# Minibinder variants against an organic solvent tolerance-like domain

The target was the organic solvent tolerance-like N-terminal domain-containing protein from Thermodesulfobacteriota.

Target sequence: MNSLFAKEININSDKMEVFEDDGLAVFTGKVFAQTKDIKLWADKLYVYYIKGEAKRDIQRIVAIGGVKIEREKWKAVAGKATYFKGEEKLILEENPKVWHEKNLVEGDLITIYFNEDRSEVFSRSGGRVRVKIYEK

Starting binder sequence: RAATARVGSESVSIALVALLAMAGISAEVEEESADEAKRVAIYRVRLEKGDEVEDVRVRARWTPNGTISATVL

Predicted complex (target, then binder):
């Protein structure tokens, strides 16, 4: 009984707008989205999709404002998160922090490559990369 | 330009695909039926993650403000 869809999917927001000519859906106001495997909180969520004949495909998803993401053994907070569907890549900006198991990573920009199961952390001049590892 | 539309079955399907994509699940959605006045739709959904493939029927309901709830039938 391990369905990929699980039990249900929920998306809550104060407002949703669709701009079909631009291939864009916008959720505004206390956005909370949930599946079996992920929870997302943000002030605003932009979903860029590719218009097609029979098939919709997601190009990228941008979350802005108080972003919190929980997925499996992984949590993140940031002021902005951008997910690129094609690259399975997540970019975190504006004071990003990522917890994976017991490890905390901070920087000015954090990129997570889900395809490669790796992360890159970047800090601007004068910024610091902080890594805290809780290992035995 | 003034193409803002009310929340309906098409925009709901887009939101479902997007959320599943963030969970690493590819979804192809085909609308089976929709009652726009009652804000409910049934979709046939093909889910793929790695080698796993699953076909399910999903019922989604929504509000005018864009709150969406969907469950497997």
């Amino acid at each position: 009984m391990n369905s990929l869809f699980a039990k249900e999917i929920n998306i809550n927001s104060d407002k949703m707008e669709v701009f079909e000519d631009d291939g864009l859906a916008v959720f505004t106001g206390k956005v909370f989205a949930q599946t079996k495997d992920i929870k997302l909180w943000a002030d605003k969520l932009y979903v860029y999709y590719i218009k097609g004949e029979a098939k919709r495909d997601i190009q990228r998803i941008v979350a802005i404002g108080g972003v919190k993401i929980e997925r499996e053994k992984w949590k993140a907070v940031a002021g902005k998160a951008t997910y690129f569907k094609g690259e399975e890549k997540l970019i975190l900006e504006e004071n990003p922090k990522v917890w994976h198991e017991k490890n905390l990573v901070e920087g000015d920009l954090i990129t997570i490559y889900f395809n490669e199961d790796r992360s890159e952390v970047f800090s601007r001049s004068g910024g610091r990369v902080r890594v805290k590892i809780y290992e035995k | 330009r003034a193409a803002t539309a009310r929340v309906g079955s098409e925009s709901v399907s887009i939101a479902l695909v997007a959320l599943l994509a963030m969970a690493g699940i590819s979804a192809e959605v085909e609308e089976e039926s929709a009652d726009e006045a009652k804000r409910v739709a049934i979709y046939r959904v093909r889910l793929e993650k790695g080698d796993e493939v699953e076909d399910v029927r999903v019922r989604a309901r929504w509000t005018p403000n864009g709150t969406i709830s969907a469950t497997v039938l």

Every verdict on binding here is a prediction drawn from a modelled interface, so neither structures nor outcomes were measured.

## Round 1: I14V

I14V, in the binder's helix, was predicted to be harmless. Valine is one carbon smaller than isoleucine, yet it still rested against the target's Tyr49 and Arg56, which probably explains the tie. The starting design remained the baseline.

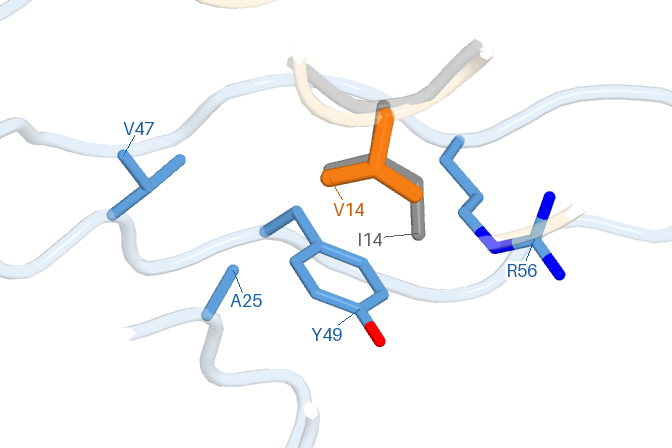
I14V, with the old side chain in gray, the new one in orange, and target residues Ala25, Val47, Tyr49 and Arg56 in blue. The close-ups each come from a single predicted structure, whose polar contacts are dashed; some don't hold up in repeat predictions, and the text doesn't count them.

## Round 2: L16A and E54Q

Together, L16A in the helix and E54Q in the third strand underperformed badly in silico and were dropped. Binder Leu16 had touched target Ile9, while binder Glu54 had hydrogen-bonded to the target's Ser3 and Leu4 backbone. The variant had no reliable pose. Lost hydrophobic surface or a weaker hydrogen-bond acceptor could have been responsible.

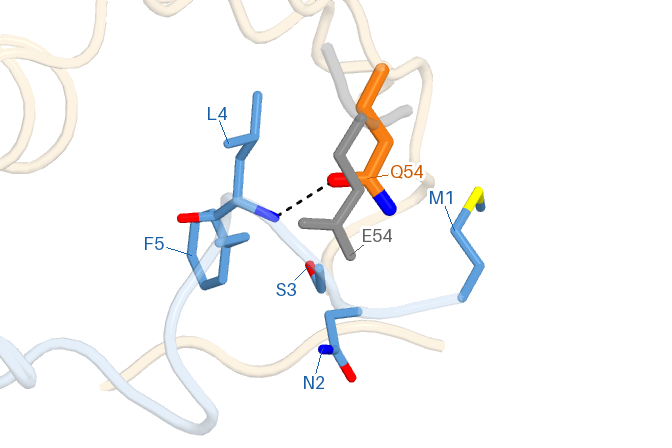
E54Q beside target residues Ser3, Leu4 and Phe5.

## Round 3: A18R

The helix edit A18R was predicted to be very harmful. Binder Ala18 had sat against the target's Val47 and Ile58, and with arginine the binder could not be placed with confidence. A long, charged side chain probably found neither room nor solvation on that hydrophobic patch.

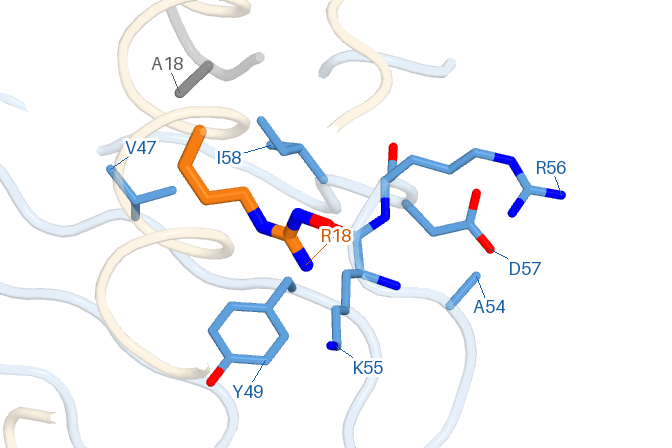
A18R among target residues Val47, Tyr49, Arg56 and Ile58.

## Round 4: A5F

A5F, in the binder's N-terminal loop, matched the baseline in silico and was not kept. Ala5 had made a backbone hydrogen bond with target Val18, whereas Phe5 only grazed target Met16 and Glu17. Target Met16 also gained contact with binder Ser11 but lost its backbone bond to binder Asn65. The ring apparently found no pocket to fill.

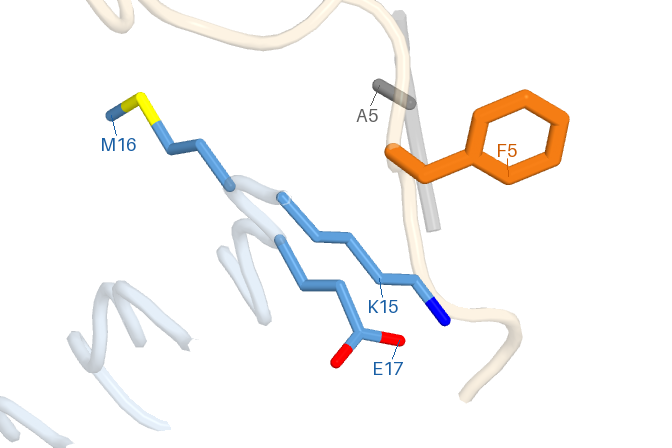
A5F near target Lys15, Met16 and Glu17, with the old binder laid onto the new pose.

## Round 5: L47W

With L47W in its second strand, the binder underperformed in silico. Leu47 had lain against the target's Leu4 and Phe5, and the tryptophan variant gave no trustworthy pose. Both side chains are hydrophobic, so size or shape was the likelier problem.

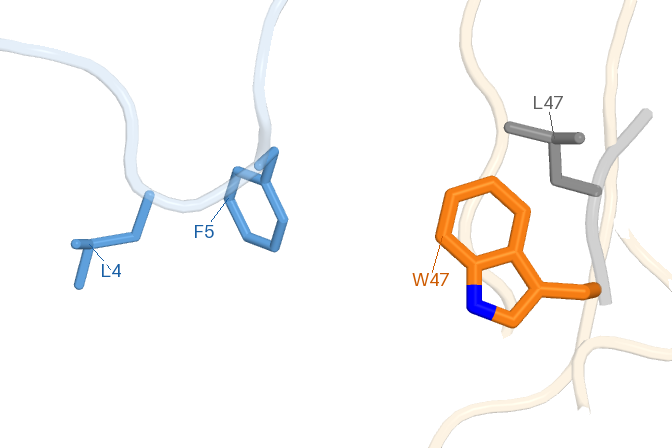
L47W next to target Leu4 and Phe5.

## Round 6: G66A

G66A, in the fourth strand, outperformed the baseline by a wide margin in silico and replaced it. Gly66 had only brushed the target, but Ala66 packed against target Lys15 and Met16. The binder's N-terminus also engaged: Arg1 and Ala3 met target Phe19, and Thr4 formed a backbone hydrogen bond with target Val18. Some packing by binder Val7, Ser11 and Ala18 was lost. The added methyl group may have both filled a gap and steadied the strand, since alanine is less flexible than glycine.

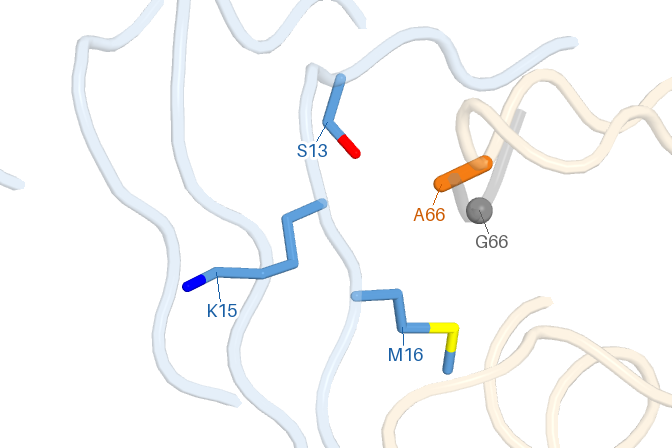
G66A with target residues Ser13, Lys15 and Met16.

## Round 7: L47Y and A66Q

The strand edits L47Y and A66Q were jointly predicted to be very harmful. Binder Leu47 had contacted target Leu4 and Phe5, and binder Ala66 target Lys15 and Met16, but no dependable pose remained. Both edits added bulk and polarity at packing sites, so either could have been at fault.

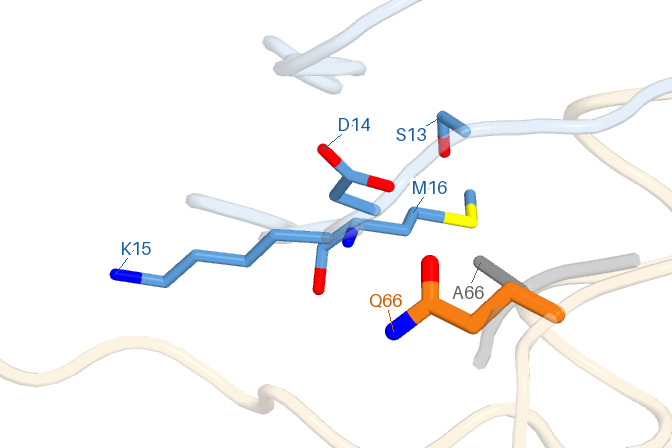
A66Q alongside target Ser13, Asp14, Lys15 and Met16.

## Round 8: I14V

Tried on the baseline carrying Ala66, I14V underperformed severely in silico. Here binder Ile14 reached target Val18 as well as Tyr49 and Arg56. Valine lost the Val18 contact, and the salt bridge from binder Glu10 to target Arg56 also vanished. The edit had been harmless in round 1, plausibly because Ile14 then had no Val18 contact to lose. An edit's effect can depend on the rest of the design.

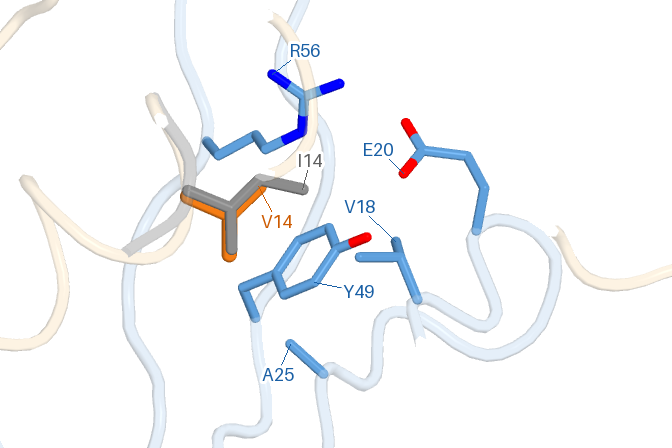
I14V with target Val18, Glu20, Ala25, Tyr49 and Arg56.

## Round 9: V17Y and S69T

Pairing V17Y in the helix with S69T in the fourth strand was predicted to be helpful, and both joined the baseline. Val17 had touched only target Ile58, while Tyr17 also lay along target Lys55 and Arg56 and hydrogen-bonded to the Arg56 backbone. Thr69 packed against target Glu8 and Asn10, which serine had merely skimmed. The gain came despite a lost salt bridge between binder Glu28 and target Lys55, and it could not be assigned to either edit alone.

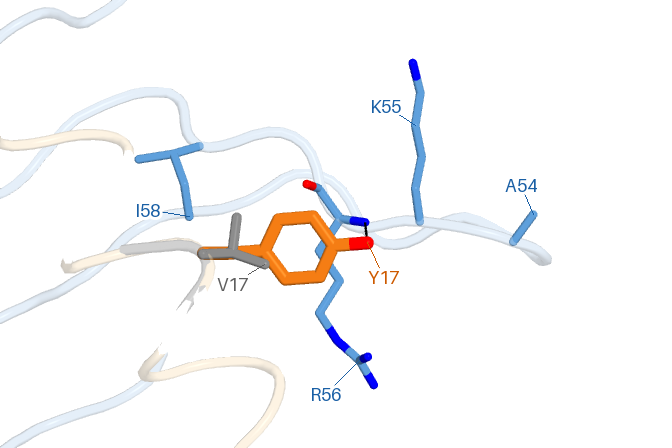
V17Y beside target Ala54, Lys55, Arg56 and Ile58.

## Round 10: L19H

L19H, in the helix, was predicted to be strongly harmful. Binder Leu19 had nestled among the target's Ile9, Asn10, Ile11, Ala33 and Thr35. Histidine left the pose uncertain, probably because a flat, polar ring suited this largely hydrophobic site poorly.

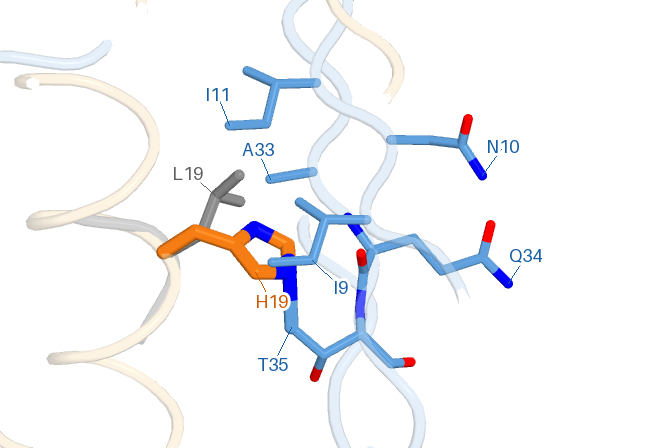
L19H among target residues Ile9, Ile11, Ala33 and Thr35.

## Round 11: A15I and T67Y

The combination of A15I in the helix and T67Y in the fourth strand greatly underperformed in silico. Binder Ala15 had lightly touched target Ile11, Met16 and Phe27, and binder Thr67 target Ile11 and Asn12. Light contact need not mean spare room, and either larger residue may have crowded the interface, although there was no reliable pose to check.

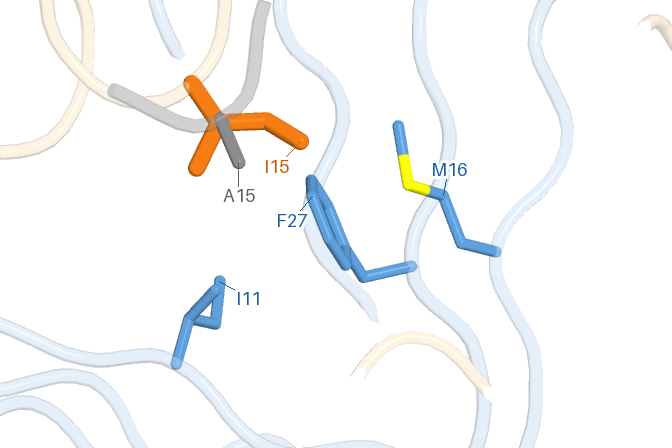
A15I facing target Ile11, Met16 and Phe27.

## Round 12: Y17E

The helix edit Y17E was predicted to be harmless, and the baseline kept tyrosine. Glu17 still touched target Arg56 and Ile58, exchanging the Lys55 contact and backbone hydrogen bond for a salt bridge with Arg56. Binder Ser13 also gained a hydrogen bond to that arginine. Charge pairing may have compensated for the missing ring.

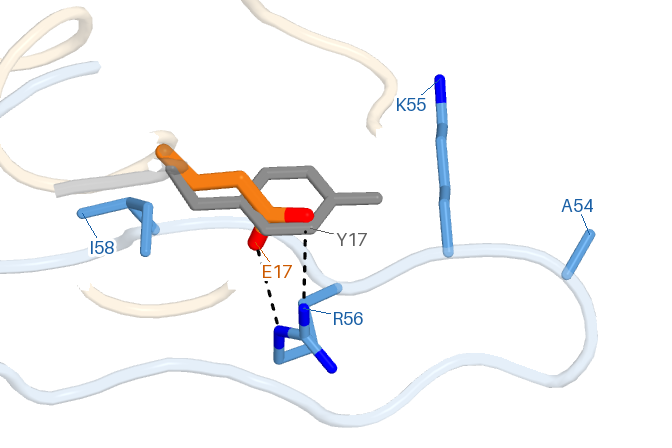
Y17E near target Ala54, Lys55, Arg56 and Ile58.

## Round 13: A21L

In silico, A21L underperformed by a large margin. Ala21, on the binder's helix, had fitted against target Ile58 and Lys85, and the leucine variant found no convincing placement. The helix probably approached the target too closely here to admit a larger side chain.

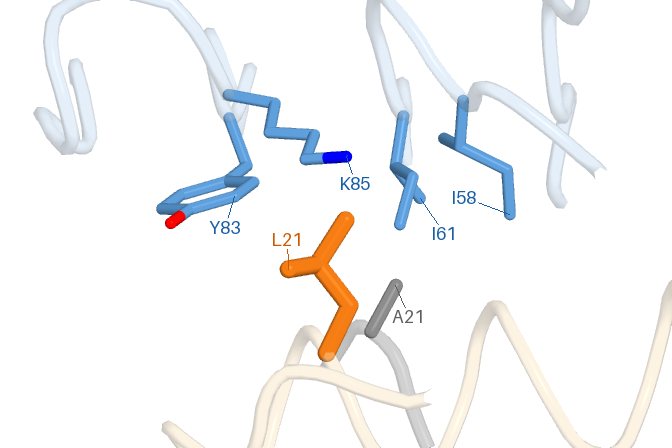
A21L with target Ile58, Ile61, Tyr83 and Lys85.

## Round 14: I14Y and N65L

I14Y in the helix and N65L in a loop were together predicted to be very harmful. Binder Ile14 had packed against target Val18, Tyr49 and Arg56, while binder Asn65 scarcely met target Asp14, Lys15 and Met16. Round 8 made position 14 the natural suspect, but paired edits and an uncertain pose left the cause open.

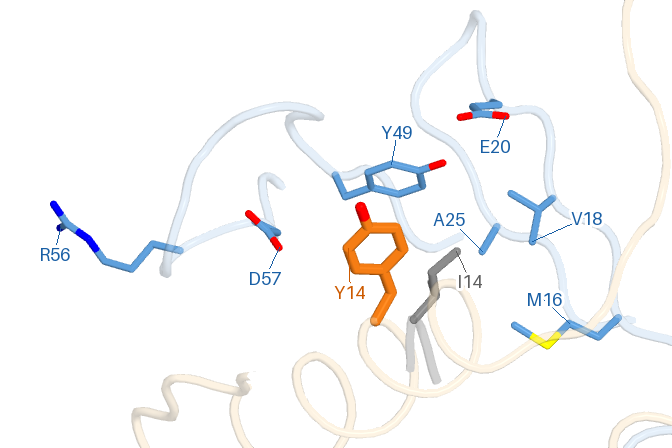
I14Y amid target residues including Val18, Ala25, Tyr49 and Arg56.

## Round 15: I14L

I14L performed on a par with the baseline in silico and was not adopted. Leucine preserved the contacts with target Val18, Tyr49 and Arg56 and added Ala25. Set beside round 8, this suggested that reaching Val18 mattered more than where the side chain branched.

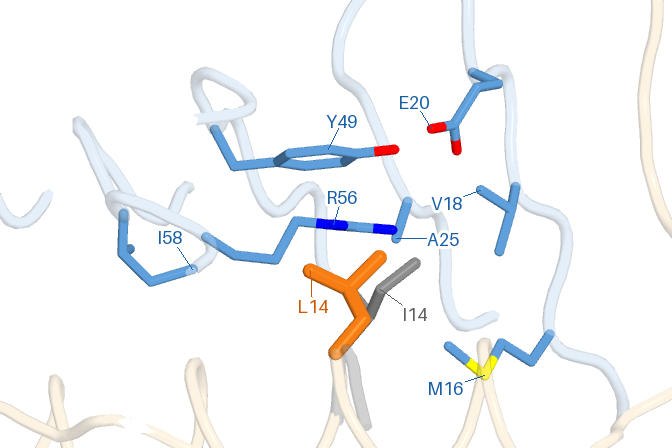
I14L beside target Val18, Ala25, Tyr49 and Arg56.

## Round 16: A23Y

A23Y, at the helix's C-terminal end, underperformed heavily in silico. Ala23 had hardly touched target Thr35 and Ile38, whereas tyrosine packed against both and hydrogen-bonded to the Thr35 backbone. Elsewhere, salt bridges formed, but binder Tyr17 lost its hold on target Lys55 and the Arg56 backbone. The ring may have shifted the helix, though the contacts did not clearly explain so large a drop.

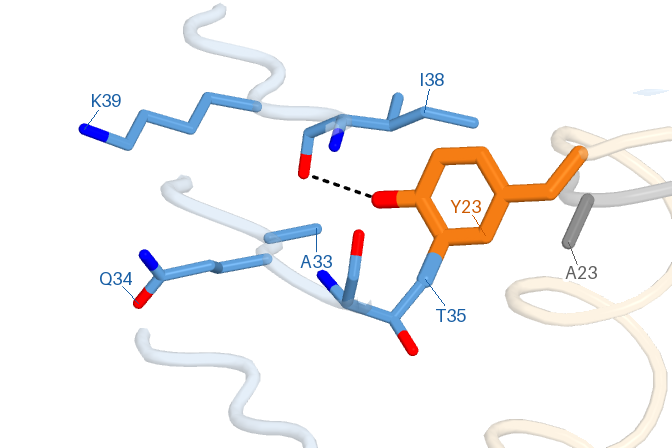
A23Y next to target Ala33, Thr35 and Ile38.

## Round 17: A23D

A23D was predicted to be helpful and entered the baseline. Where alanine had made only glancing contact, Asp23 hydrogen-bonded to target Thr35 and to the backbone of Lys36 and Asp37. A short carboxylate side chain is well suited to accepting bonds from a loop's backbone NH groups. That apparently outweighed the nearby negative charge of target Asp37 and the lost contact between binder Leu19 and target Ala33.

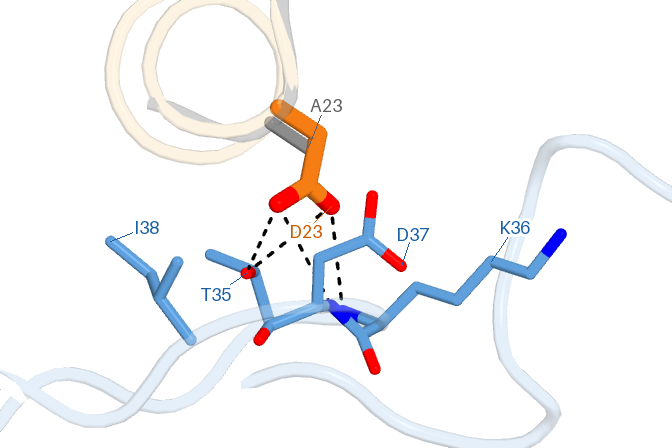
A23D with target Thr35, Lys36, Asp37 and Ile38.

## Round 18: V53L

V53L, in the third strand, was predicted to be harmless and was not retained. Neither valine nor leucine made lasting contact with the target, consistent with the unchanged outcome.

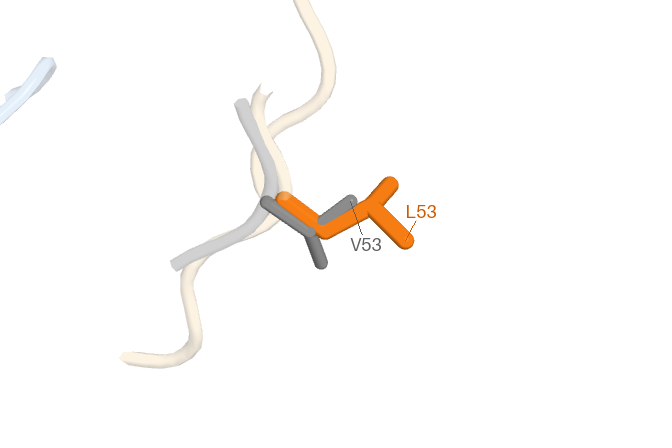
V53L, with no target residue close enough to be drawn.

## The best design and what the predictions favored

The best design came from round 17 and carried V17Y, A23D, G66A and S69T. It far outperformed the start in silico, with a confidently predicted interface.

Final binder sequence: RAATARVGSESVSIALYALLAMDGISAEVEEESADEAKRVAIYRVRLEKGDEVEDVRVRARWTPNATITATVL

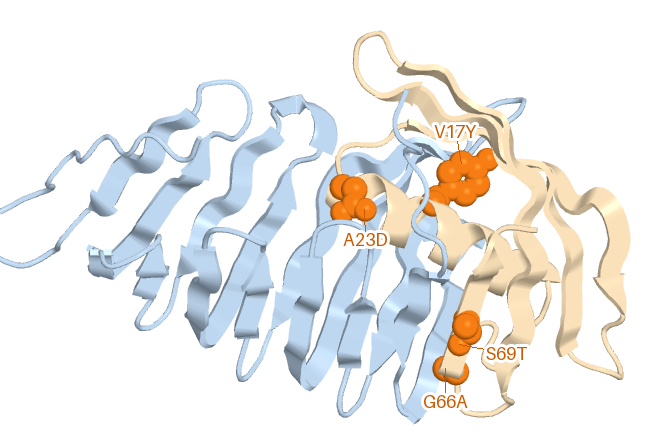
The final complex, with the target in pale blue, the binder in pale orange and side chains that differ from the start as orange spheres.

The predictions favored a binder that paired a strand with the target's own. Binder Ala66, Ile68, Ala70 and Val72 made backbone hydrogen bonds with target Ser13, Ile11, Ile9 and Lys7, respectively, and alanine was much preferred to glycine at position 66. Binder Leu47 covered target Leu4 and Phe5, while binder Glu54 hydrogen-bonded to target Ser3.

Along the binder's helix, the models favored isoleucine or leucine at 14 to reach target Val18, leucine at 19 against target Ile9 and Ile11, and small alanines at 18 and 21. Position 17 accepted tyrosine or glutamate, both engaging target Arg56. Position 23 did best with aspartate, a compact hydrogen-bond acceptor for the target loop from Thr35 to Asp37.

The predictions argued against bulky replacements at binder positions 18, 21, 23 and 47, a polar ring at 19, and a shorter side chain at 14 once Ala66 was present. Overall, they favored side chains sized to their sites, since extra contacts alone did not ensure better predicted binding.